Interviewer: The target is a bacterial DUF4440 domain-containing protein, with this sequence: MSTTETSAKDEAAIKAVMTTFAEAWNAKDAEHLATLFAEDIDFVDVLGRWYKGRTEAKQGHAQALASFLSDNQMTITDTQIKFLTPDVAVAHTTWETTGQKSPDEVHRIENIGVWTAVTTRKENTWQITAFHNTGTVPLSD

The starting minibinder is: MIEKLKIKSDELLDDVDIEVEQAGKKYILKGSKIEVEKLKSGKYLLILYELFEHDDFLIKGSMPFILKSEEDVEAFIEWYIKYLKEGKFLEFV

A model of the two together, with the target as the first chain:
Amino acid sequence: MSTTETSAKDEAAIKAVMTTFAEAWNAKDAEHLATLFAEDIDFVDVLGRWYKGRTEAKQGHAQALASFLSDNQMTITDTQIKFLTPDVAVAHTTWETTGQKSPDEVHRIENIGVWTAVTTRKENTWQITAFHNTGTVPLSD
Amino acid sequence: MIEKLKIKSDELLDDVDIEVEQAGKKYILKGSKIEVEKLKSGKYLLILYELFEHDDFLIKGSMPFILKSEEDVEAFIEWYIKYLKEGKFLEFV
């Protein structure tokens, strides 16, 4: 199996996992989001809380998407992928979000960040096996 | 005005812990703090810190926000004060 050809198809599949993450987030669909997770995922959220397994990661997202993040909209701005093996890849994805609940109902709050996702292939399907999210601040010159 | 709101927000948890639950796990929100910095662009950096107790560990989480005006900073802090008074915490993932 050619690593170059496999890498191109697998790269597209991993990027689709990341864009599907944002689509499920925007739809507030924690069930759909959880299909992207390995059953034994380790998920560290932006505040440093560690969810162990798909069920906890789903519940944490369902809770947040129903509350603080209910008006939040996510856009993926870039995904960079490094294959460690044909079946294991590390993706770094930059994301941007807008929206949150405020007294004046104006979406004036923006968040930017990056996550690291370790993805693994099982039977031609890529899933997130480890995940770590952090917020960032863009600085201009 | 921002400083008064920031102090009001920072003091909400001085005498009270908030027990919260995320993903079936219990945390105790022990404290929160807001830092605000005006950037050269004229925008504002607001960093929200939350200190959680879970099991025998303390977890310090932080989340930066970029806001375009002083008015938006004030609105954020007023919103956060209301959020804490409702027994909620930053439910970001």

Designer: All structures and binding outcomes here are computed, not measured, and reflect how a structure prediction model judges the interface.

Interviewer: What happens with alanine in place of the binder's Leu45, a strand residue resting against the target's Val137?

Designer: The variant is more likely to bind, by the model, and becomes the incumbent. Alanine still reaches Val137, and binder Ile66 gains contact with target Ile112. A smaller side chain may let the surfaces settle closer.

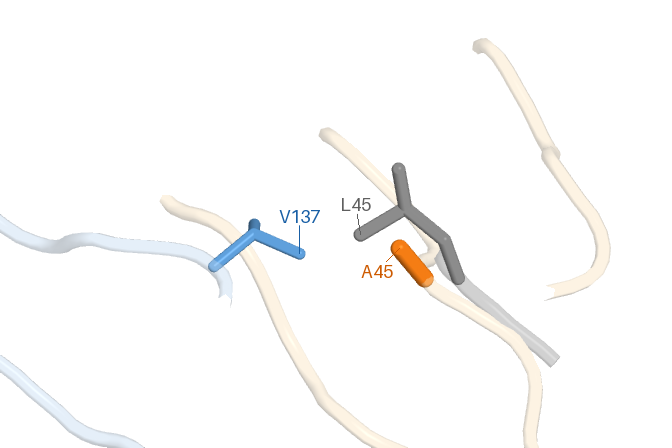
Alanine replacing binder Leu45 near target Val137, with the old side chain gray, the new one orange and target residues blue. These views use one predicted model apiece and draw its polar contacts as dashes; the text goes by what most predictions agree on, which may be fewer bonds.

Interviewer: Take tyrosine in place of Gly24, histidine in place of Ile66 and serine in place of Phe89. Gly24 grazes the target's Gln59, and Phe89 its Arg49 and Gln63. Ile66 pairs backbones with target Glu110 and touches Ile112 and Pro138.

Designer: That is inferior by the score. His66 keeps the pairing and adds a hydrogen bond to Glu110, but Tyr24 finds no lasting partner. Binder Glu21 and Gln22 lose hydrogen bonds to target Gln63 and Tyr51, so that strand may be disturbed, though no single substitution can be blamed.

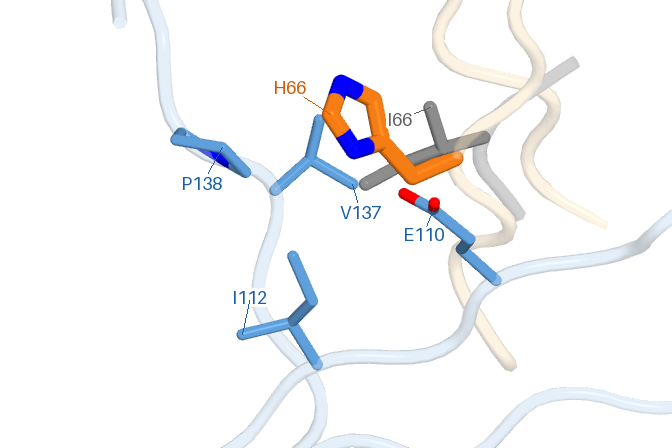
Histidine replacing binder Ile66, with target Glu110, Ile112, Val137 and Pro138.

Interviewer: And alanine in place of Lys25, proline in place of Ala45 and arginine in place of Glu91? Lys25 bonds to the target's Trp50 backbone and Glu56, and Ala45 touches its Val137. Glu91 hydrogen-bonds to target Gln63 and Ser67 and touches Ala64.

Designer: We expect a far weaker binder, which the model cannot place reliably. Removing a salt bridge, putting proline in a strand and reversing a charge could each contribute.

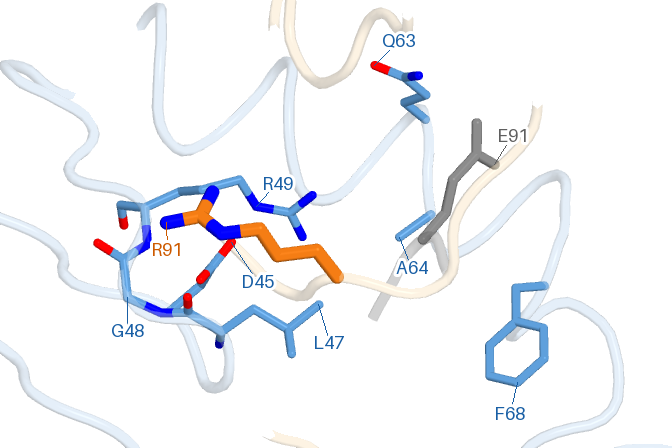
Arginine replacing binder Glu91, overlaid on the earlier pose near target Arg49, Gln63, Ala64 and Phe68.

Interviewer: What about lysine in place of Leu39, another strand residue against the target's Val137?

Designer: It is about level by the score, so the incumbent stays. Lysine forms a salt bridge with target Asp141 and a hydrogen bond to the Pro138 backbone. These probably just offset the lost hydrophobic contact.

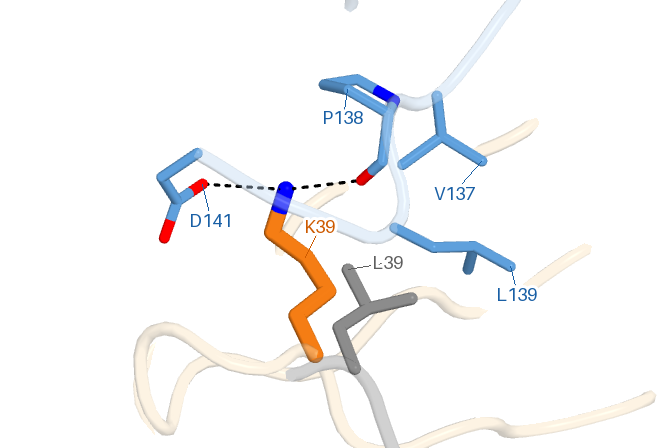
Lysine replacing binder Leu39, with target Val137, Pro138, Leu139 and Asp141.

Interviewer: Suppose the only substitution is leucine in place of Glu91, the loop residue bonded to the target's Gln63 and Ser67.

Designer: The variant is much less likely to bind, by the model, and has no dependable pose. Leucine cannot make those side-chain hydrogen bonds, but without a trustworthy structure the cause is uncertain.

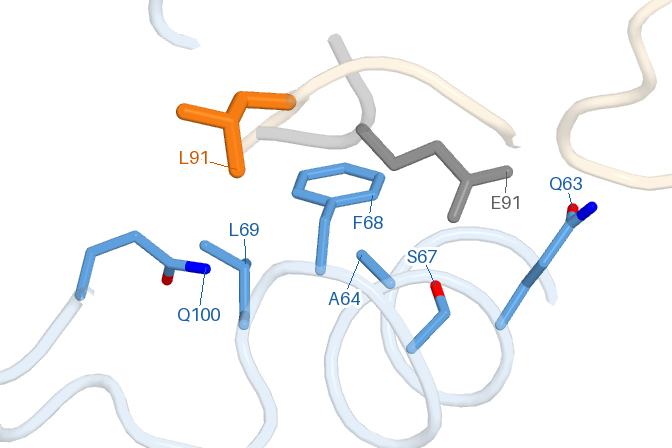
Leucine replacing binder Glu91, near target Gln63, Ala64, Ser67 and Phe68.

Interviewer: And valine in place of that same Glu91?

Designer: Predicted binding is essentially unchanged, and the incumbent stands. Valine lies against target Gln63 and Ala64 without either hydrogen bond, so losing those bonds cannot alone explain leucine. Side-chain shape may matter more.

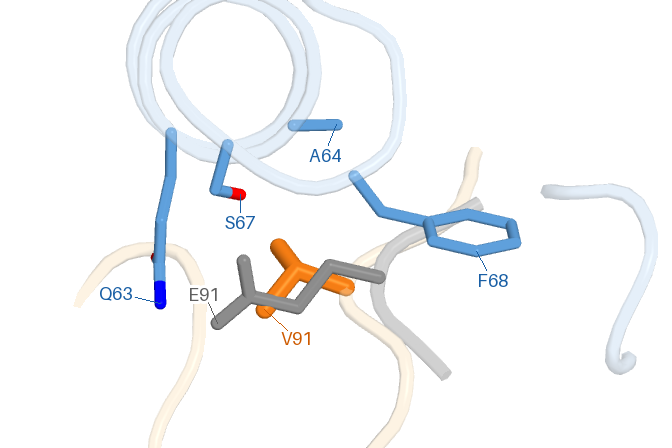
Valine replacing binder Glu91, with target Gln63, Ala64, Ser67 and Phe68.

Interviewer: How about asparagine in place of Glu3, in a loop with no regular target contact?

Designer: By the model, it is about as likely to bind. Asparagine also makes no lasting contact, so the charge here seems unimportant.

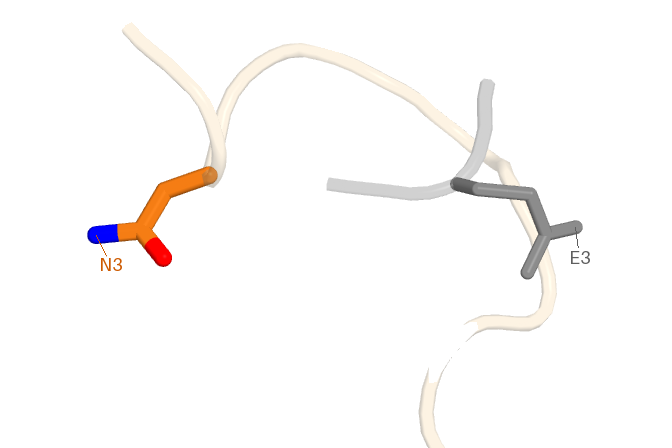
Asparagine replacing binder Glu3, with the old binder overlaid on the new pose and no target residue close enough to draw.

Interviewer: What of tyrosine in place of Glu37, a strand residue likewise without a steady target partner?

Designer: This is expected to be a stronger binder and becomes the incumbent. Tyrosine has no steady partner either, so contacts don't explain the gain. It suits strands well and might stabilize the binder's sheet.

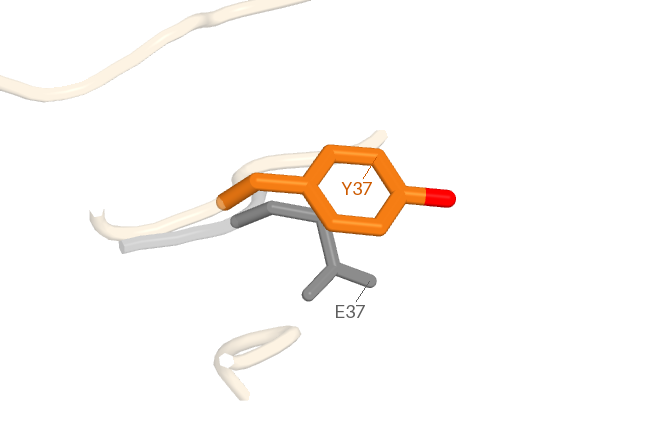
Tyrosine replacing binder Glu37, with no target residue close enough to draw.

Interviewer: Consider phenylalanine in place of Leu67, which sits on a strand against the target's Ile109.

Designer: The two are comparable by the score, and leucine stays. The ring covers the same Ile109, suggesting that either hydrophobic side chain serves.

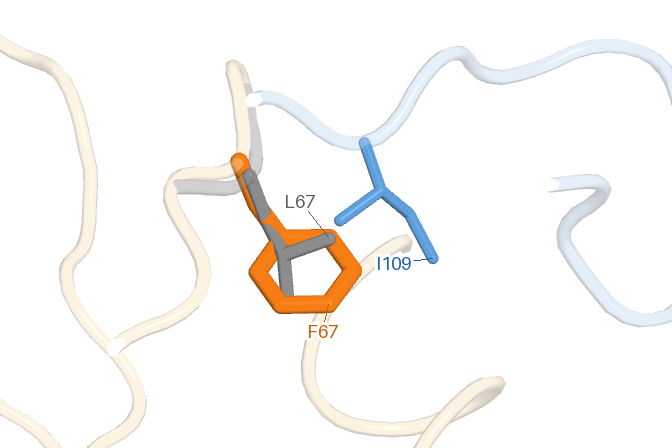
Phenylalanine replacing binder Leu67, beside target Ile109.

Interviewer: Now methionine in place of Phe65, alanine in place of Asp72 and asparagine in place of Glu91. Phe65 touches the target's Phe68 and Ile109, and the helix residue Asp72 hydrogen-bonds to its His107. Glu91 still bonds to target Gln63 and Ser67.

Designer: The variant is superior by the score, and all three carry forward. Met65 keeps Ile109, Ala72 rests on His107, and Asn91 hydrogen-bonds to target Arg49 while touching Ala64. Binder Phe92 also picks up target Leu47. The binder's tail may sit better, but the credit cannot be divided.

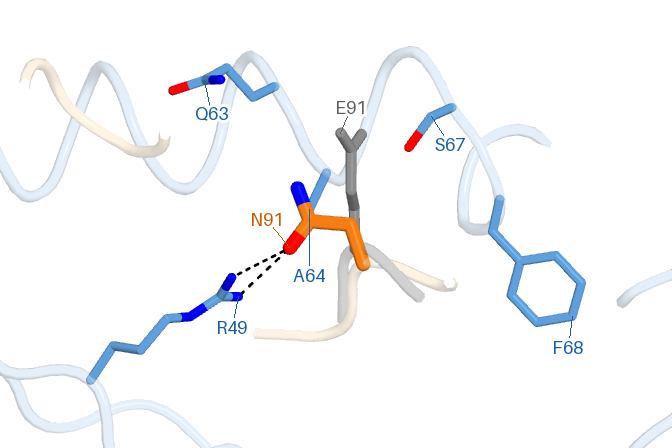
Asparagine replacing binder Glu91, with target Arg49, Gln63, Ala64, Ser67 and Phe68.

Interviewer: On this incumbent, what does lysine in place of Leu39 do? The leucine still meets the target's Val137.

Designer: It is expected to bind about equally well and is not kept. The bonds to target Pro138 and Asp141 reappear, while binder Val93 loses its backbone pairing with target Val46. Again the polar contacts seem to bring no net benefit.

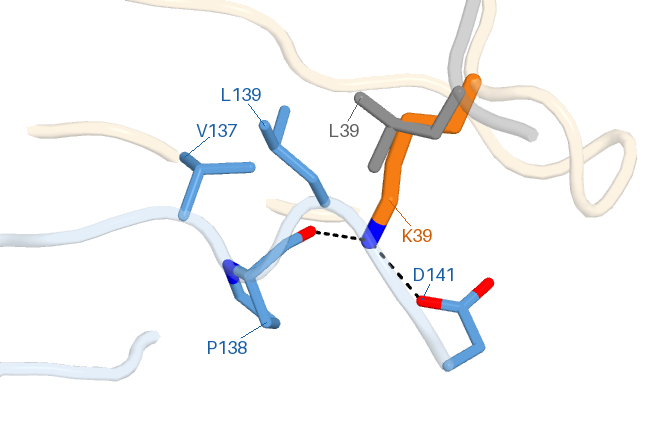
Lysine replacing binder Leu39 in this background, with target Val137, Pro138, Leu139 and Asp141.

Interviewer: Take phenylalanine in place of Leu67, proline in place of Ser69 and valine in place of Phe89. Leu67 touches the target's Ile109, while the loop residues Ser69 and Phe89 only brush its His107 and Arg49, respectively.

Designer: The model finds binding neither more nor less likely, so the incumbent remains. Phe67 keeps Ile109, Pro69 settles against His107, and Val89 has no steady contact. Binder Asn91 loses its bond to Arg49, so gains and losses may cancel.

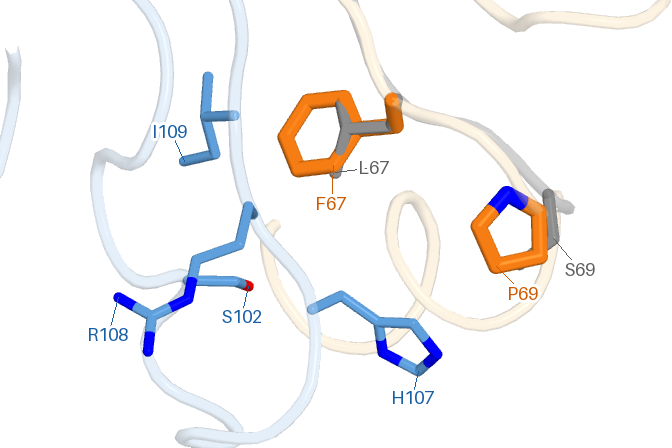
Phenylalanine and proline replacing binder Leu67 and Ser69, with target Ser102, His107, Arg108 and Ile109.

Interviewer: What about proline in place of Phe92? That tail residue lies against the target's Leu47, Phe68 and Leu69, and its backbone bonds to Arg49.

Designer: The prediction is a weaker binder. Proline keeps the backbone bond and touches target Val46 and Leu47, but no longer reaches Phe68 or Leu69. It is probably too small to fill that hydrophobic patch.

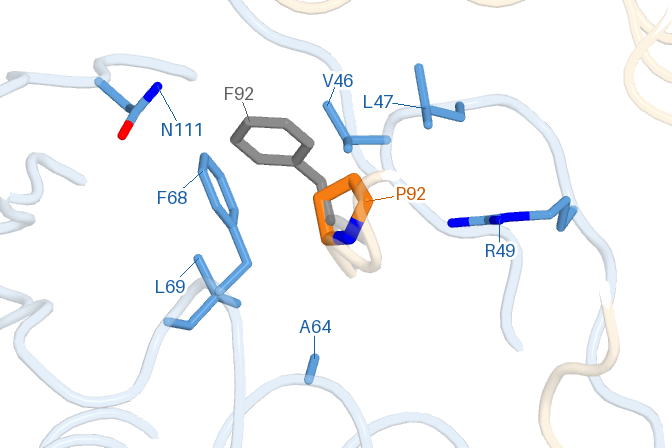
Proline replacing binder Phe92, with target Val46, Leu47, Arg49, Phe68 and Leu69.

Interviewer: And tryptophan in place of Ile2, threonine in place of Gly24 and methionine in place of Ile66? Ile2 touches the target's Leu139, Gly24 skims its Gln59, and Ile66 pairs with its Glu110.

Designer: That is far inferior by the score. Those contacts persist, and Met66 adds target Ile112 and Pro138, but binder Val93 loses its hold on target Asp45 and Asn133. This hardly explains so large a drop. Both variants altering Gly24 and Ile66 fare worse, though neither position is tested alone.

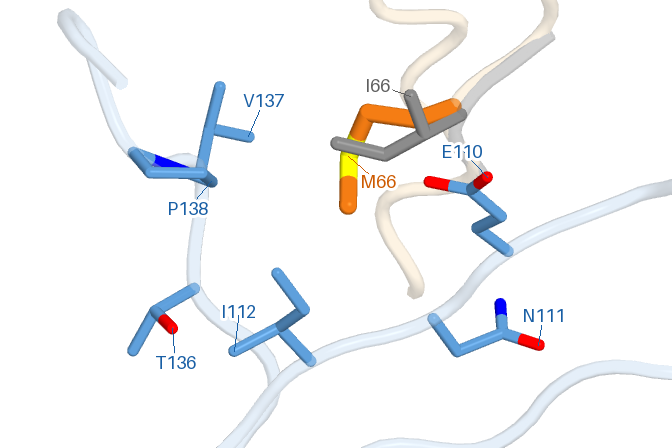
Methionine replacing binder Ile66, with target Glu110, Asn111, Ile112, Val137 and Pro138.

Interviewer: How does aspartate in place of Glu21 fare? This strand residue's backbone hydrogen-bonds to the target's Gln63.

Designer: Expected binding holds steady, and glutamate stays. The bond survives, presumably because shortening the side chain leaves the backbone in position.

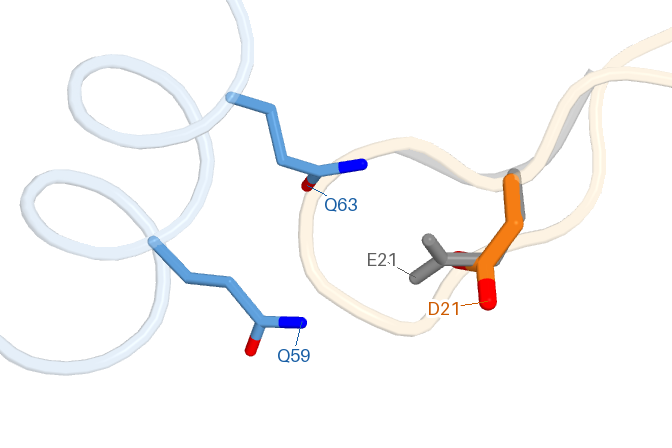
Aspartate replacing binder Glu21, with target Gln59 and Gln63.

Interviewer: And isoleucine in place of Lys40, a loop residue just grazing the target's Leu139?

Designer: It is on a par by the score and is not adopted. Isoleucine only grazes Leu139 too, probably too lightly for its hydrophobicity to count.

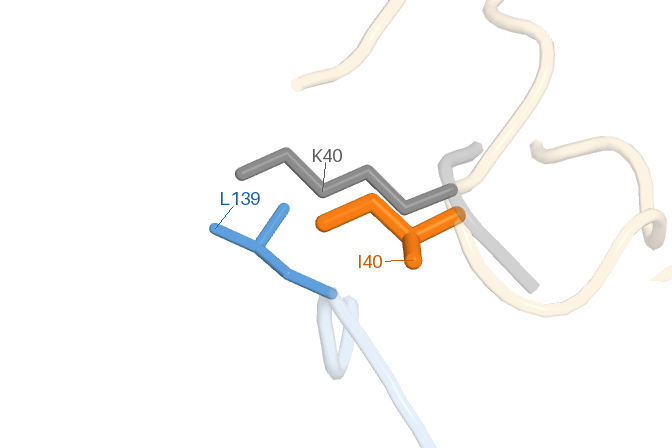
Isoleucine replacing binder Lys40, near target Leu139.

Interviewer: Consider arginine in place of both Tyr27 and Leu39, with methionine in place of Phe89. Tyr27 lies along the target's Arg49, Phe89 brushes that same residue, and Leu39 touches its Val137.

Designer: By the model, this is much less likely to bind. Arg39 bonds to target Pro138, Ser140 and Asp141, and Met89 still brushes Arg49. Arg27 leaves Arg49, however, and binder Gln22, Lys25 and Asn91 each lose a hydrogen bond. Repulsion between Arg27 and Arg49 is plausible, but no variant isolates it.

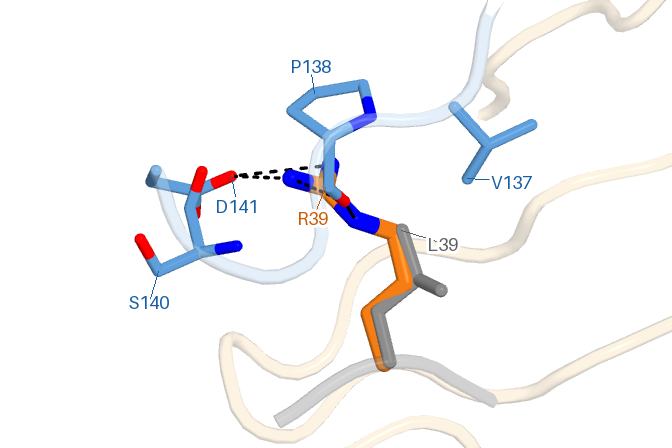
Arginine replacing binder Leu39, with target Val137, Pro138, Ser140 and Asp141.

Interviewer: What about phenylalanine in place of Gln22? This strand residue lies against the target's Arg49 and Tyr51, and hydrogen-bonds to Tyr51 and the Gly60 backbone.

Designer: It is expected to be a weaker binder. The ring touches target Arg49, Tyr51, Gly60 and Gln63 but makes neither hydrogen bond. Extra packing apparently cannot replace the amide's polar contacts.

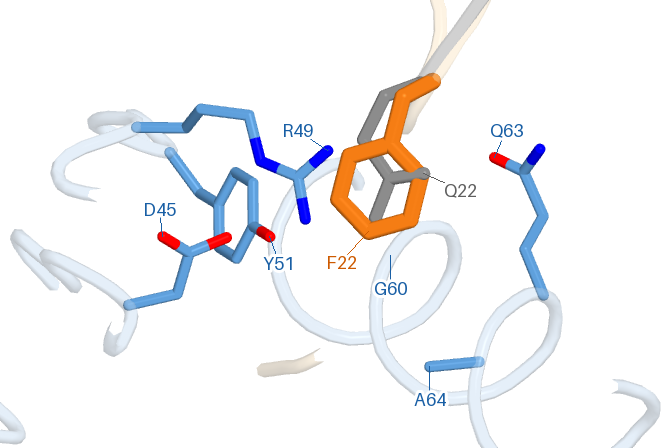
Phenylalanine replacing binder Gln22, with target Arg49, Tyr51, Gly60 and Gln63.

Interviewer: Which design comes out best overall?

Designer: The incumbent carrying Tyr37, Ala45, Met65, Ala72 and Asn91. It has a confidently modelled interface and is expected to be a far stronger binder than the start. Its sequence is: MIEKLKIKSDELLDDVDIEVEQAGKKYILKGSKIEVYKLKSGKYALILYELFEHDDFLIKGSMPMILKSEEAVEAFIEWYIKYLKEGKFLNFV

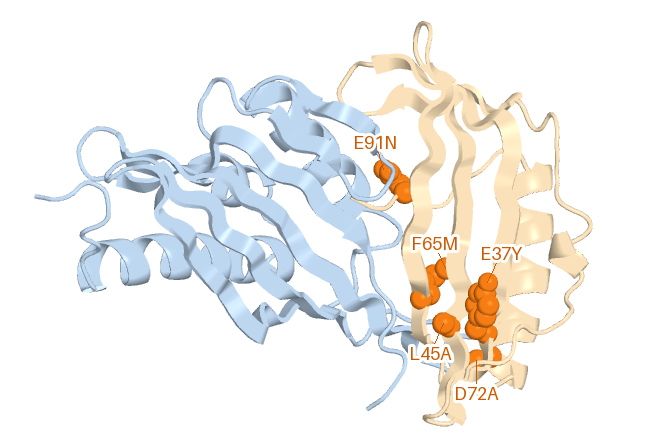
The final complex, with the target pale blue, the binder pale orange and side chains that differ from the start as orange spheres.

Interviewer: So what does this target want from a binder?

Designer: The predictions favor a hydrophobic tail, with a large side chain like Phe92 against the target's Leu47, Phe68 and Leu69, and Val93 beside its Trp25 and His61. Binder position 91 accepts glutamate, valine or, in combination, asparagine.

They also favor polar anchors: binder Gln22 bonding to target Tyr51 and Gly60, and Lys25 meeting Trp50 and Glu56, with Tyr27 along Arg49. The binder strand through Pro64 and Ile66 makes backbone bonds to target Asn111 and Glu110, while hydrophobic side chains at 65, 67 and 76 cover Ile109. Alanine is preferred to leucine at binder position 45, and tyrosine to glutamate at 37, although that residue makes no steady contact.

The model argues against leucine at 91, proline at 92 and phenylalanine at 22. Changing the binder's Gly24, Lys25, Tyr27 or Ile66 looks risky, though that evidence comes only from combined substitutions. Adding a salt bridge to the target's Asp141 brings no predicted gain.